# Shaping a minibinder against a bacterial sulfurtransferase

The target is a sulfurtransferase from Gammaproteobacteria. Its binding site combines a helical face rich in lysine with loops that offer exposed backbone and nonpolar side chains.

Target sequence: MLTADPLRRDSEGYLFDPEQWSETVAEAMAREADLTLSDDHWNVLRFMRRHLASEGVAPDVRHVVDFLVAQGELDKKRAKEHLFKLFPYGYMQQACKIAGFQRPRAWSTG

Starting binder, 85 residues: SPDEERKKKIRKILKEFVKKMKKMKLTQEEKDDLELIEFMLKGPKINAYEIAYNVVHISDKAYKLLKKLFKEKGVSTKQLEMFKQ

In silico complex, binder last:
């Protein structure tokens, strides 16, 4: 649930505080990139949030690929293709941002 | 912009990296990860910094090769070192 506090985002659009995230926030962030979140998108995004909650750290792209393979419908090649069809601008730049993660520390230009 | 020029230069280096890495003896995991790198390189949509981040986490072999190529092209390796930490 969003509070009275404004949603704080860095200069590249990542949330400063992952705890301000909600699925409504995710839809708004996806809409900024002209992306409508399908059930397949939500399958990935919900895994990413569960991983953060259980492991205390954001999953990397390989964790997500392994998750998709473990669901039993896709091999590694097809899971990679599926993931980047869902998020064509990238795992870190698009999927992580929509999932409400902080910008990666060494993400270049500041 | 300087940042966009840096990304373009790194993308070219990443393409050279893939060509050289394919000629090396690789584990199956390294082969799989390299296929992901190739997929990410196919279009301009995925940021060269994101691709480089993924390369440095393939293996020490991949990291050392990418650093060597950065040095050869006069690109600072500081960002790669930060990615590896």
């Amino acid at each position: 649930m969003l509070t009275a506090d404004p949603l704080r985002r860095d200069s590249e659009g990542y949330l400063f505080d992952p705890e301000q995230w909600s699925e409504t926030v995710a839809e708004a962030m996806a809409r900024e990139a002209d992306l409508t979140l399908s059930d397949d998108h939500w399958n990935v995004l919900r895994f990413m949030r569960r991983h953060l909650a259980s492991e205390g750290v954001a999953p990397d792209v390989r964790h997500v690929v392994d998750f998709l393979v473990a669901q039993g419908e896709l091999d590694k090649k097809r899971a990679k293709e599926h993931l980047f069809k869902l998020f064509p601008y990238g795992y870190m730049q698009q999927a992580c941002k929509i999932a409400g993660f902080q910008r990666p520390r060494a993400w270049s230009t500041g | 912009s300087p940042d966009e020029e840096r990304k373009k230069k790194i993308r070219k280096i990443l393409k050279e990296f893939v060509k050289k890495m394919k000629k090396m003896k690789l584990t199956q995991e390294e082969k799989d990860d390299l296929e992901l790198i190739e997929f990410m390189l196919k279009g301009p949509k995925i940021n060269a910094y994101e691709i480089a981040y993924n390369v440095v986490h393939i293996s020490d072999k991949a990291y050392k090769l990418l650093k060597k190529l950065f040095k050869e092209k006069g690109v600072s390796t500081k960002q790669l070192e930060m990615f590896k930490q």

All structures and binding effects here are computed estimates, which only experiments could confirm. Each step mutates the reference, the best binder so far.

## Helices 2 and 3 and the loop between them

Problem: Binder Y53, in helix 3, rests on target M92. What happens with Y53→F?

Solution: Predicted binding is about the same, so the reference stays. The binder shifts, and the ring trades M92 for target D60, V61, R62 and W107, apparently an even exchange.

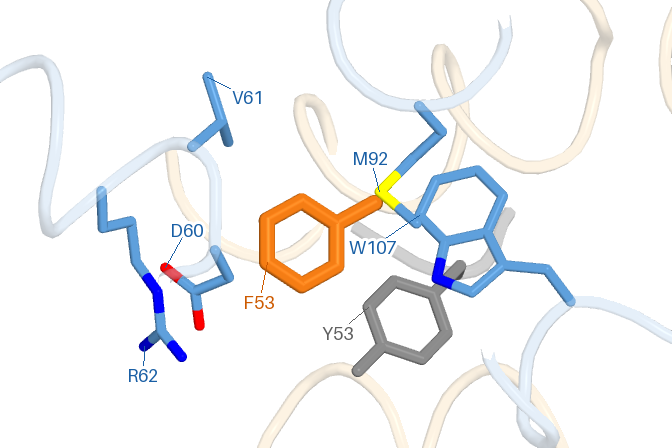
Y53→F near target D60, V61, R62, M92 and W107, with the old side chain gray, the new one orange and target residues blue. The close-ups each come from a single predicted structure, whose polar contacts are dashed; only those that persist from model to model count as bonds in the text.

Problem: How does the binder respond to E35→W in helix 2 together with K45→V in the loop?

Solution: It is far less likely to bind, by the model, and the pair is dropped. E35 had a salt bridge to target K80, and K45 lay against target P88 and Y89. The mutant has no reliable placement, and either change could be responsible.

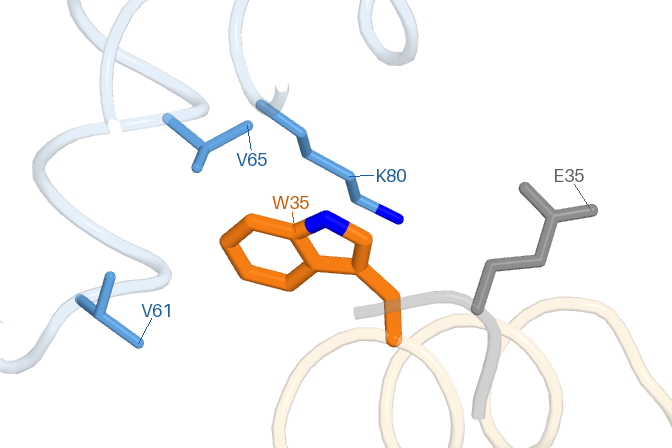
E35→W beside target V61, V65 and K80.

Problem: What does I46→T do in the same loop?

Solution: Computed binding goes up sharply, making this the new reference. Isoleucine touched target F84 and G90, whereas threonine hydrogen-bonds to the backbone of target P88. A small polar side chain seems to suit this exposed backbone. Binder E29 also gains salt bridges to target K76 and K80, though D32 loses its own to K76.

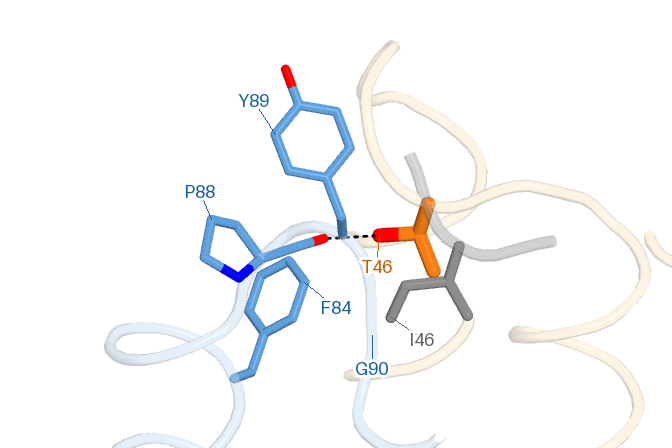
I46→T among target F84, P88, Y89 and G90.

Problem: With T46 in place, how does Y53→F fare?

Solution: Predicted binding is weaker, and tyrosine stays. In this reference, Y53 hydrogen-bonds to the backbone of target V61 and touches V61, Y91 and M92. Phenylalanine contacts V61, M92 and W107 but lacks that bond, which may be the cost in this setting.

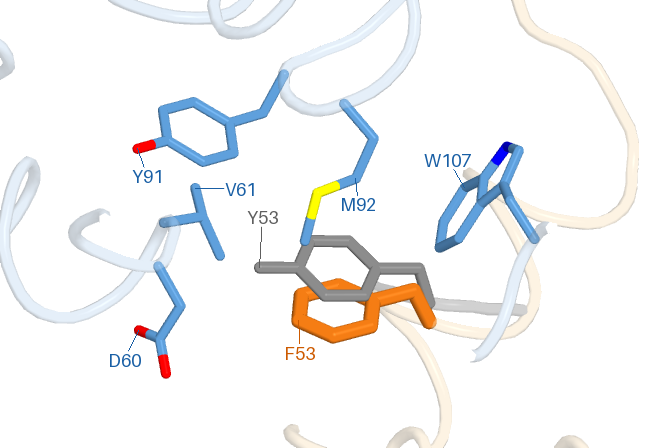
Y53→F with target D60, V61, Y91, M92 and W107.

Problem: What if Y53→F comes with E50→D, one helical turn away?

Solution: The pair outperforms the reference in silico and replaces it. D50 keeps the glutamate's hydrogen bonds to the backbone of target Y91, M92 and Q93, while F53 lies against target D60 and V61. Binder N47 gains a backbone hydrogen bond with target Y89. The shorter acid may draw the loop closer and change what suits position 53, but E50→D is not tested alone.

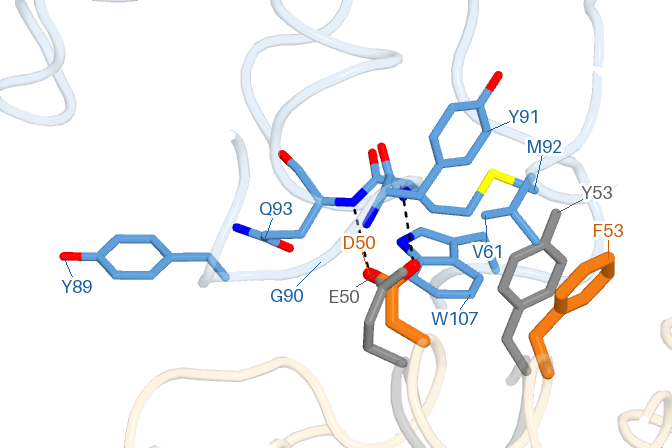
E50→D and Y53→F near target V61, the Y89 to Q93 loop and W107.

## Around the central contacts

Problem: What follows from T46→S in the loop plus Q79→K in helix 5?

Solution: Computed binding falls steeply, so neither is kept. T46 and Q79 hydrogen-bonded to the backbone of target P88 and A106, respectively, and the model cannot place the mutant with confidence. Serine lacks a methyl group and lysine adds charge, but their effects cannot be separated.

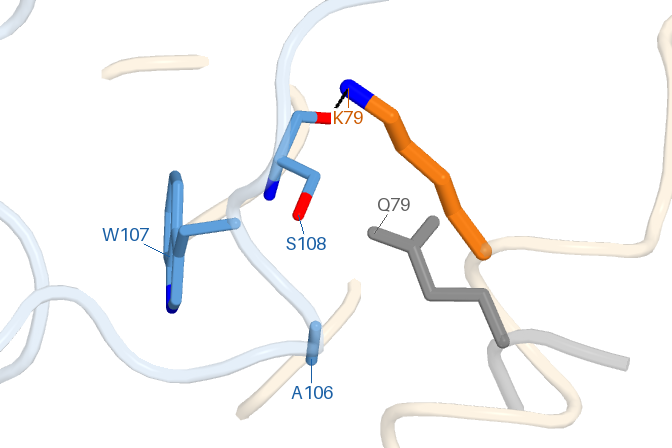
Q79→K beside target A106, W107 and S108.

Problem: Does F39→L in helix 2 change anything?

Solution: The mutant is expected to be a stronger binder and becomes the reference. F39 only grazed target F84, while leucine packs against it. The smaller, branched side chain probably fits this aromatic surface better.

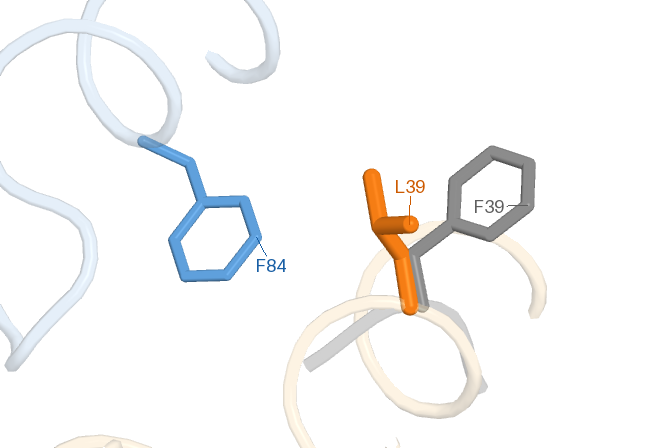
F39→L next to target F84.

Problem: What comes of Y49→A and F53→N together in helix 3?

Solution: Predicted binding is much weaker, and both are discarded. Y49 covered target W107 and S108, and F53 covered target D60, V61 and M92. No dependable complex emerges, plausibly because two rings' worth of packing disappears at once.

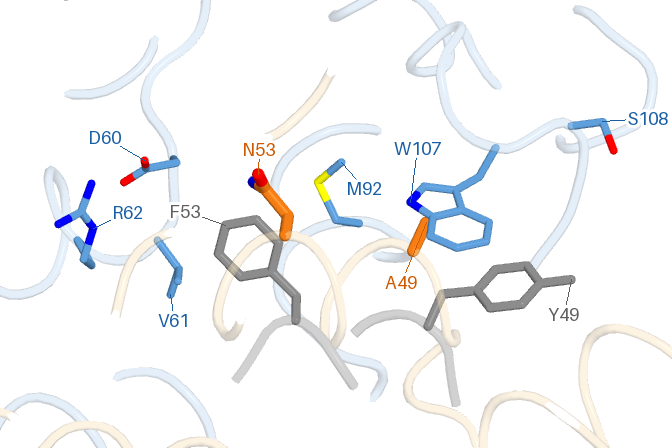
Y49→A and F53→N near target D60, V61, R62, M92, W107 and S108.

## Helix 5 and outlying positions

Problem: How does helix 5 take F83→Y?

Solution: Computed binding holds level, and F83 stays. Phenylalanine touches target M92 and A106, and tyrosine keeps only A106, suggesting some freedom at this position.

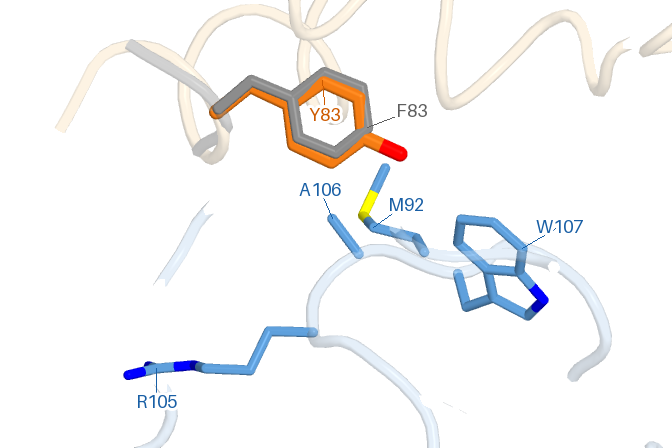
F83→Y with target M92, R105, A106 and W107.

Problem: And Q79→M, in the same helix?

Solution: The mutant performs much like the reference in silico and is not adopted. Glutamine's hydrogen bond to the backbone of target A106 gives way to packing on A106 and W107. Nonpolar contact may compensate for the lost bond.

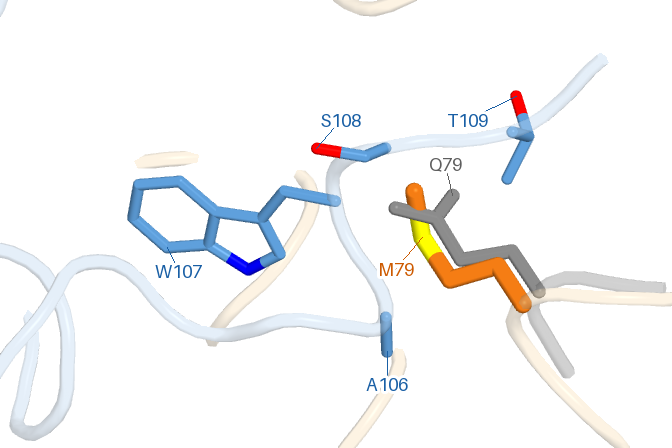
Q79→M along target A106, W107, S108 and T109.

Problem: What about G43→N in the loop combined with F83→Y?

Solution: Predicted binding hardly moves, leaving the reference in place. G43 had no lasting contact, and asparagine just brushes target P88 and Y89. Y83 again loses target M92, this time adding a hydrogen bond to the A106 backbone, with no net benefit.

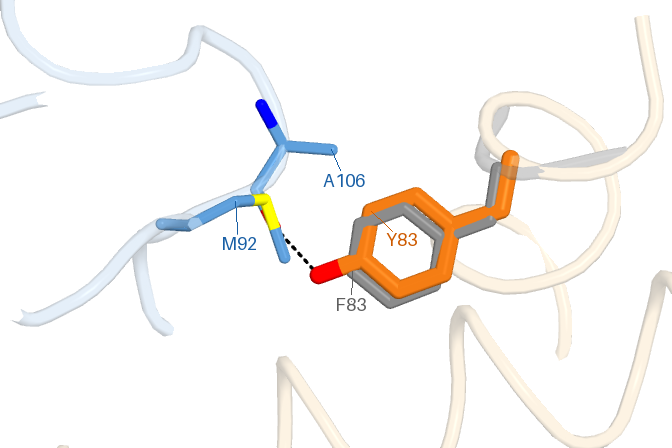
F83→Y near target M92 and A106.

Problem: What is the effect of F70→Y in helix 4?

Solution: The design is about as likely to bind, by the model, and F70 remains. Neither ring makes steady contact with the target, so the added hydroxyl has no evident partner there.

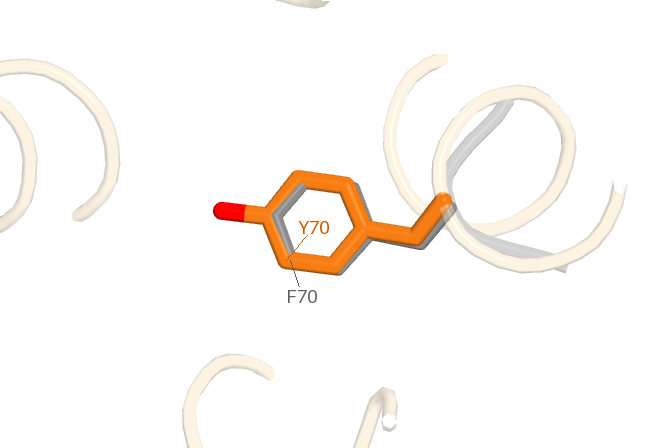
F70→Y, with no target residue close enough to draw.

Problem: What does K42→A do in helix 2?

Solution: Computed binding is essentially unchanged, as is the reference. Neither lysine nor alanine consistently reaches the target, so this charge appears dispensable.

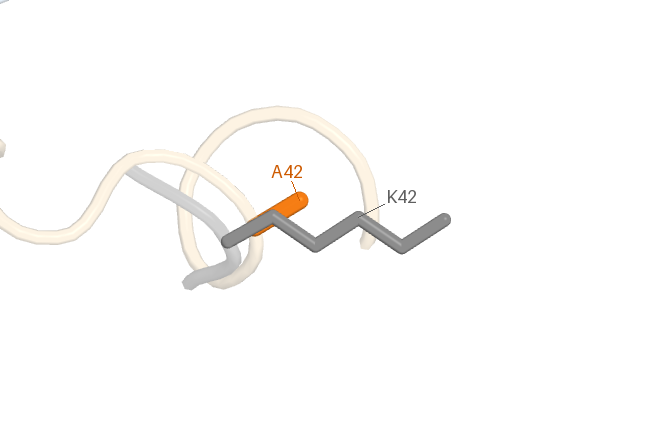
K42→A, with no target residue near enough to show.

## Helix 3 and the binder's N-terminus

Problem: N54, in helix 3, has no steady target contact. How does N54→D turn out?

Solution: It underperforms badly in silico and is rejected. Aspartate sits at the fringe of target V61, and binder H57 loses its hydrogen bond to target R62. A negative charge may be costly beside nonpolar V61 and its acidic neighbor D60.

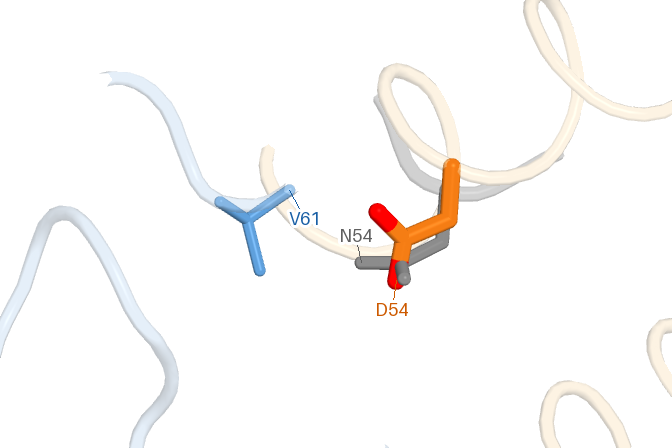
N54→D near target V61.

Problem: With D50 now present, what does F53→Y do?

Solution: Computed binding goes down, so F53 stays. Phenylalanine touches target D60, V61 and M92, but tyrosine touches only V61 and does not recover its earlier hydrogen bond. The preferred ring seems to depend on its neighbors: tyrosine with T46 and E50, phenylalanine with T46 and D50.

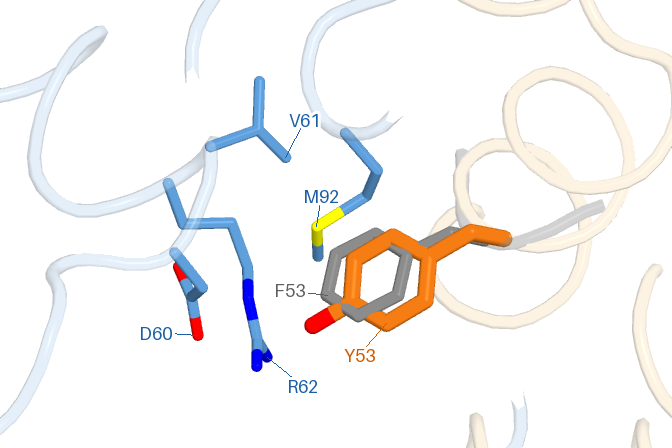
F53→Y with target D60, V61, R62 and M92.

Problem: What happens with Y49→K?

Solution: The mutant is expected to be a far weaker binder and is set aside. Tyrosine lay against target W107 and S108. Lysine still touches W107 and hydrogen-bonds to the S108 backbone, but a flexible charged chain is probably a poor substitute for a broad ring against tryptophan.

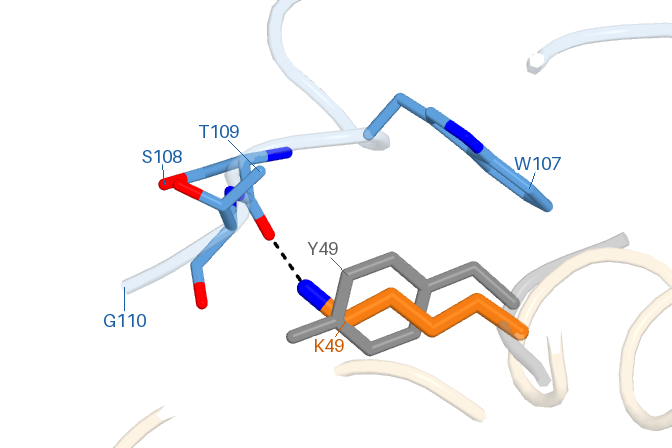
Y49→K beside target W107, S108, T109 and G110.

Problem: What is the result of D3→S in helix 1?

Solution: Predicted binding is weaker, and D3 is retained. Aspartate sat close to the like charge of target E12. Serine removes that pairing, hydrogen-bonds to the backbone of target T109 and touches G110. These contacts look favorable and do not explain the result.

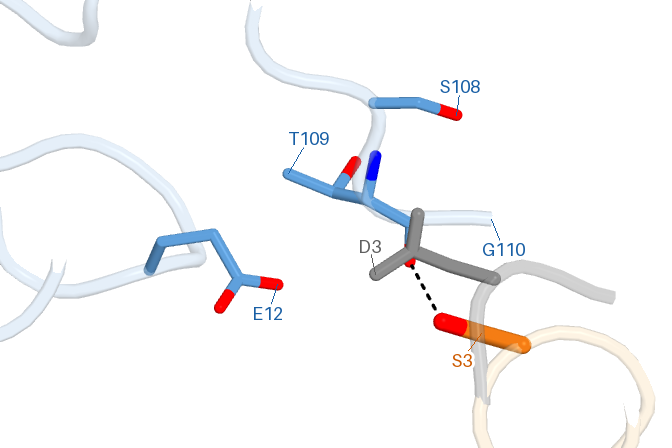
D3→S near target E12, S108, T109 and G110.

Problem: How does H57→R play out in helix 3?

Solution: The design is much less likely to bind, by the model, so H57 stays. Histidine packed against target R62 and hydrogen-bonded to it. Arginine gains a salt bridge to target D60 but loses that bond and puts positive charge beside R62, which likely outweighs the gain.

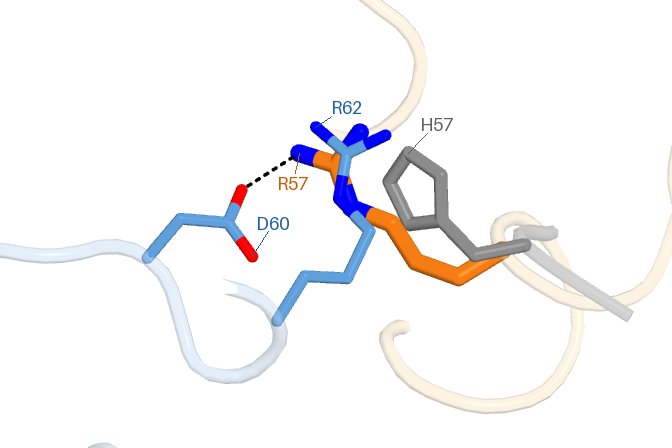
H57→R with target D60 and R62.

## The whole interface

The best design carries F39→L, I46→T, E50→D and Y53→F. Its modelled interface is confident, and its predicted binding is far stronger than that of the starting binder.

Final sequence: SPDEERKKKIRKILKEFVKKMKKMKLTQEEKDDLELIELMLKGPKTNAYDIAFNVVHISDKAYKLLKKLFKEKGVSTKQLEMFKQ

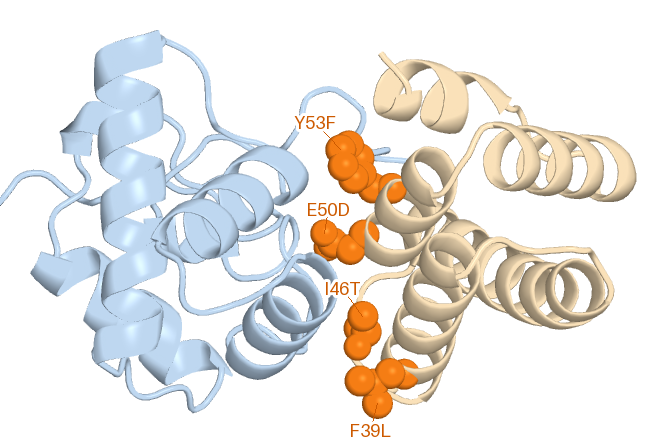
The final complex, with the target pale blue, the binder pale orange and side chains that differ from the start as orange spheres.

The predictions favor a binder that meets the target's exposed loop backbone with short polar groups: T46 at target P88, N47 at Y89 and Q93, and D50 at Y91 through Q93. Around these they favor leucine at binder position 39 against target F84, an aromatic ring at 49 against W107, and phenylalanine at 53, when paired with D50, against V61 and M92. Histidine at 57 suits target R62.

Binder E29, D33 and E35 pair with target K76, K80 and K77, respectively, although no step tests these acids individually. Positions 42, 70, 79 and 83 tolerate the single substitutions tried. The predictions argue against negative charge at 54, positive charge at 49 or 57, serine at 3, and removing both rings from helix 3.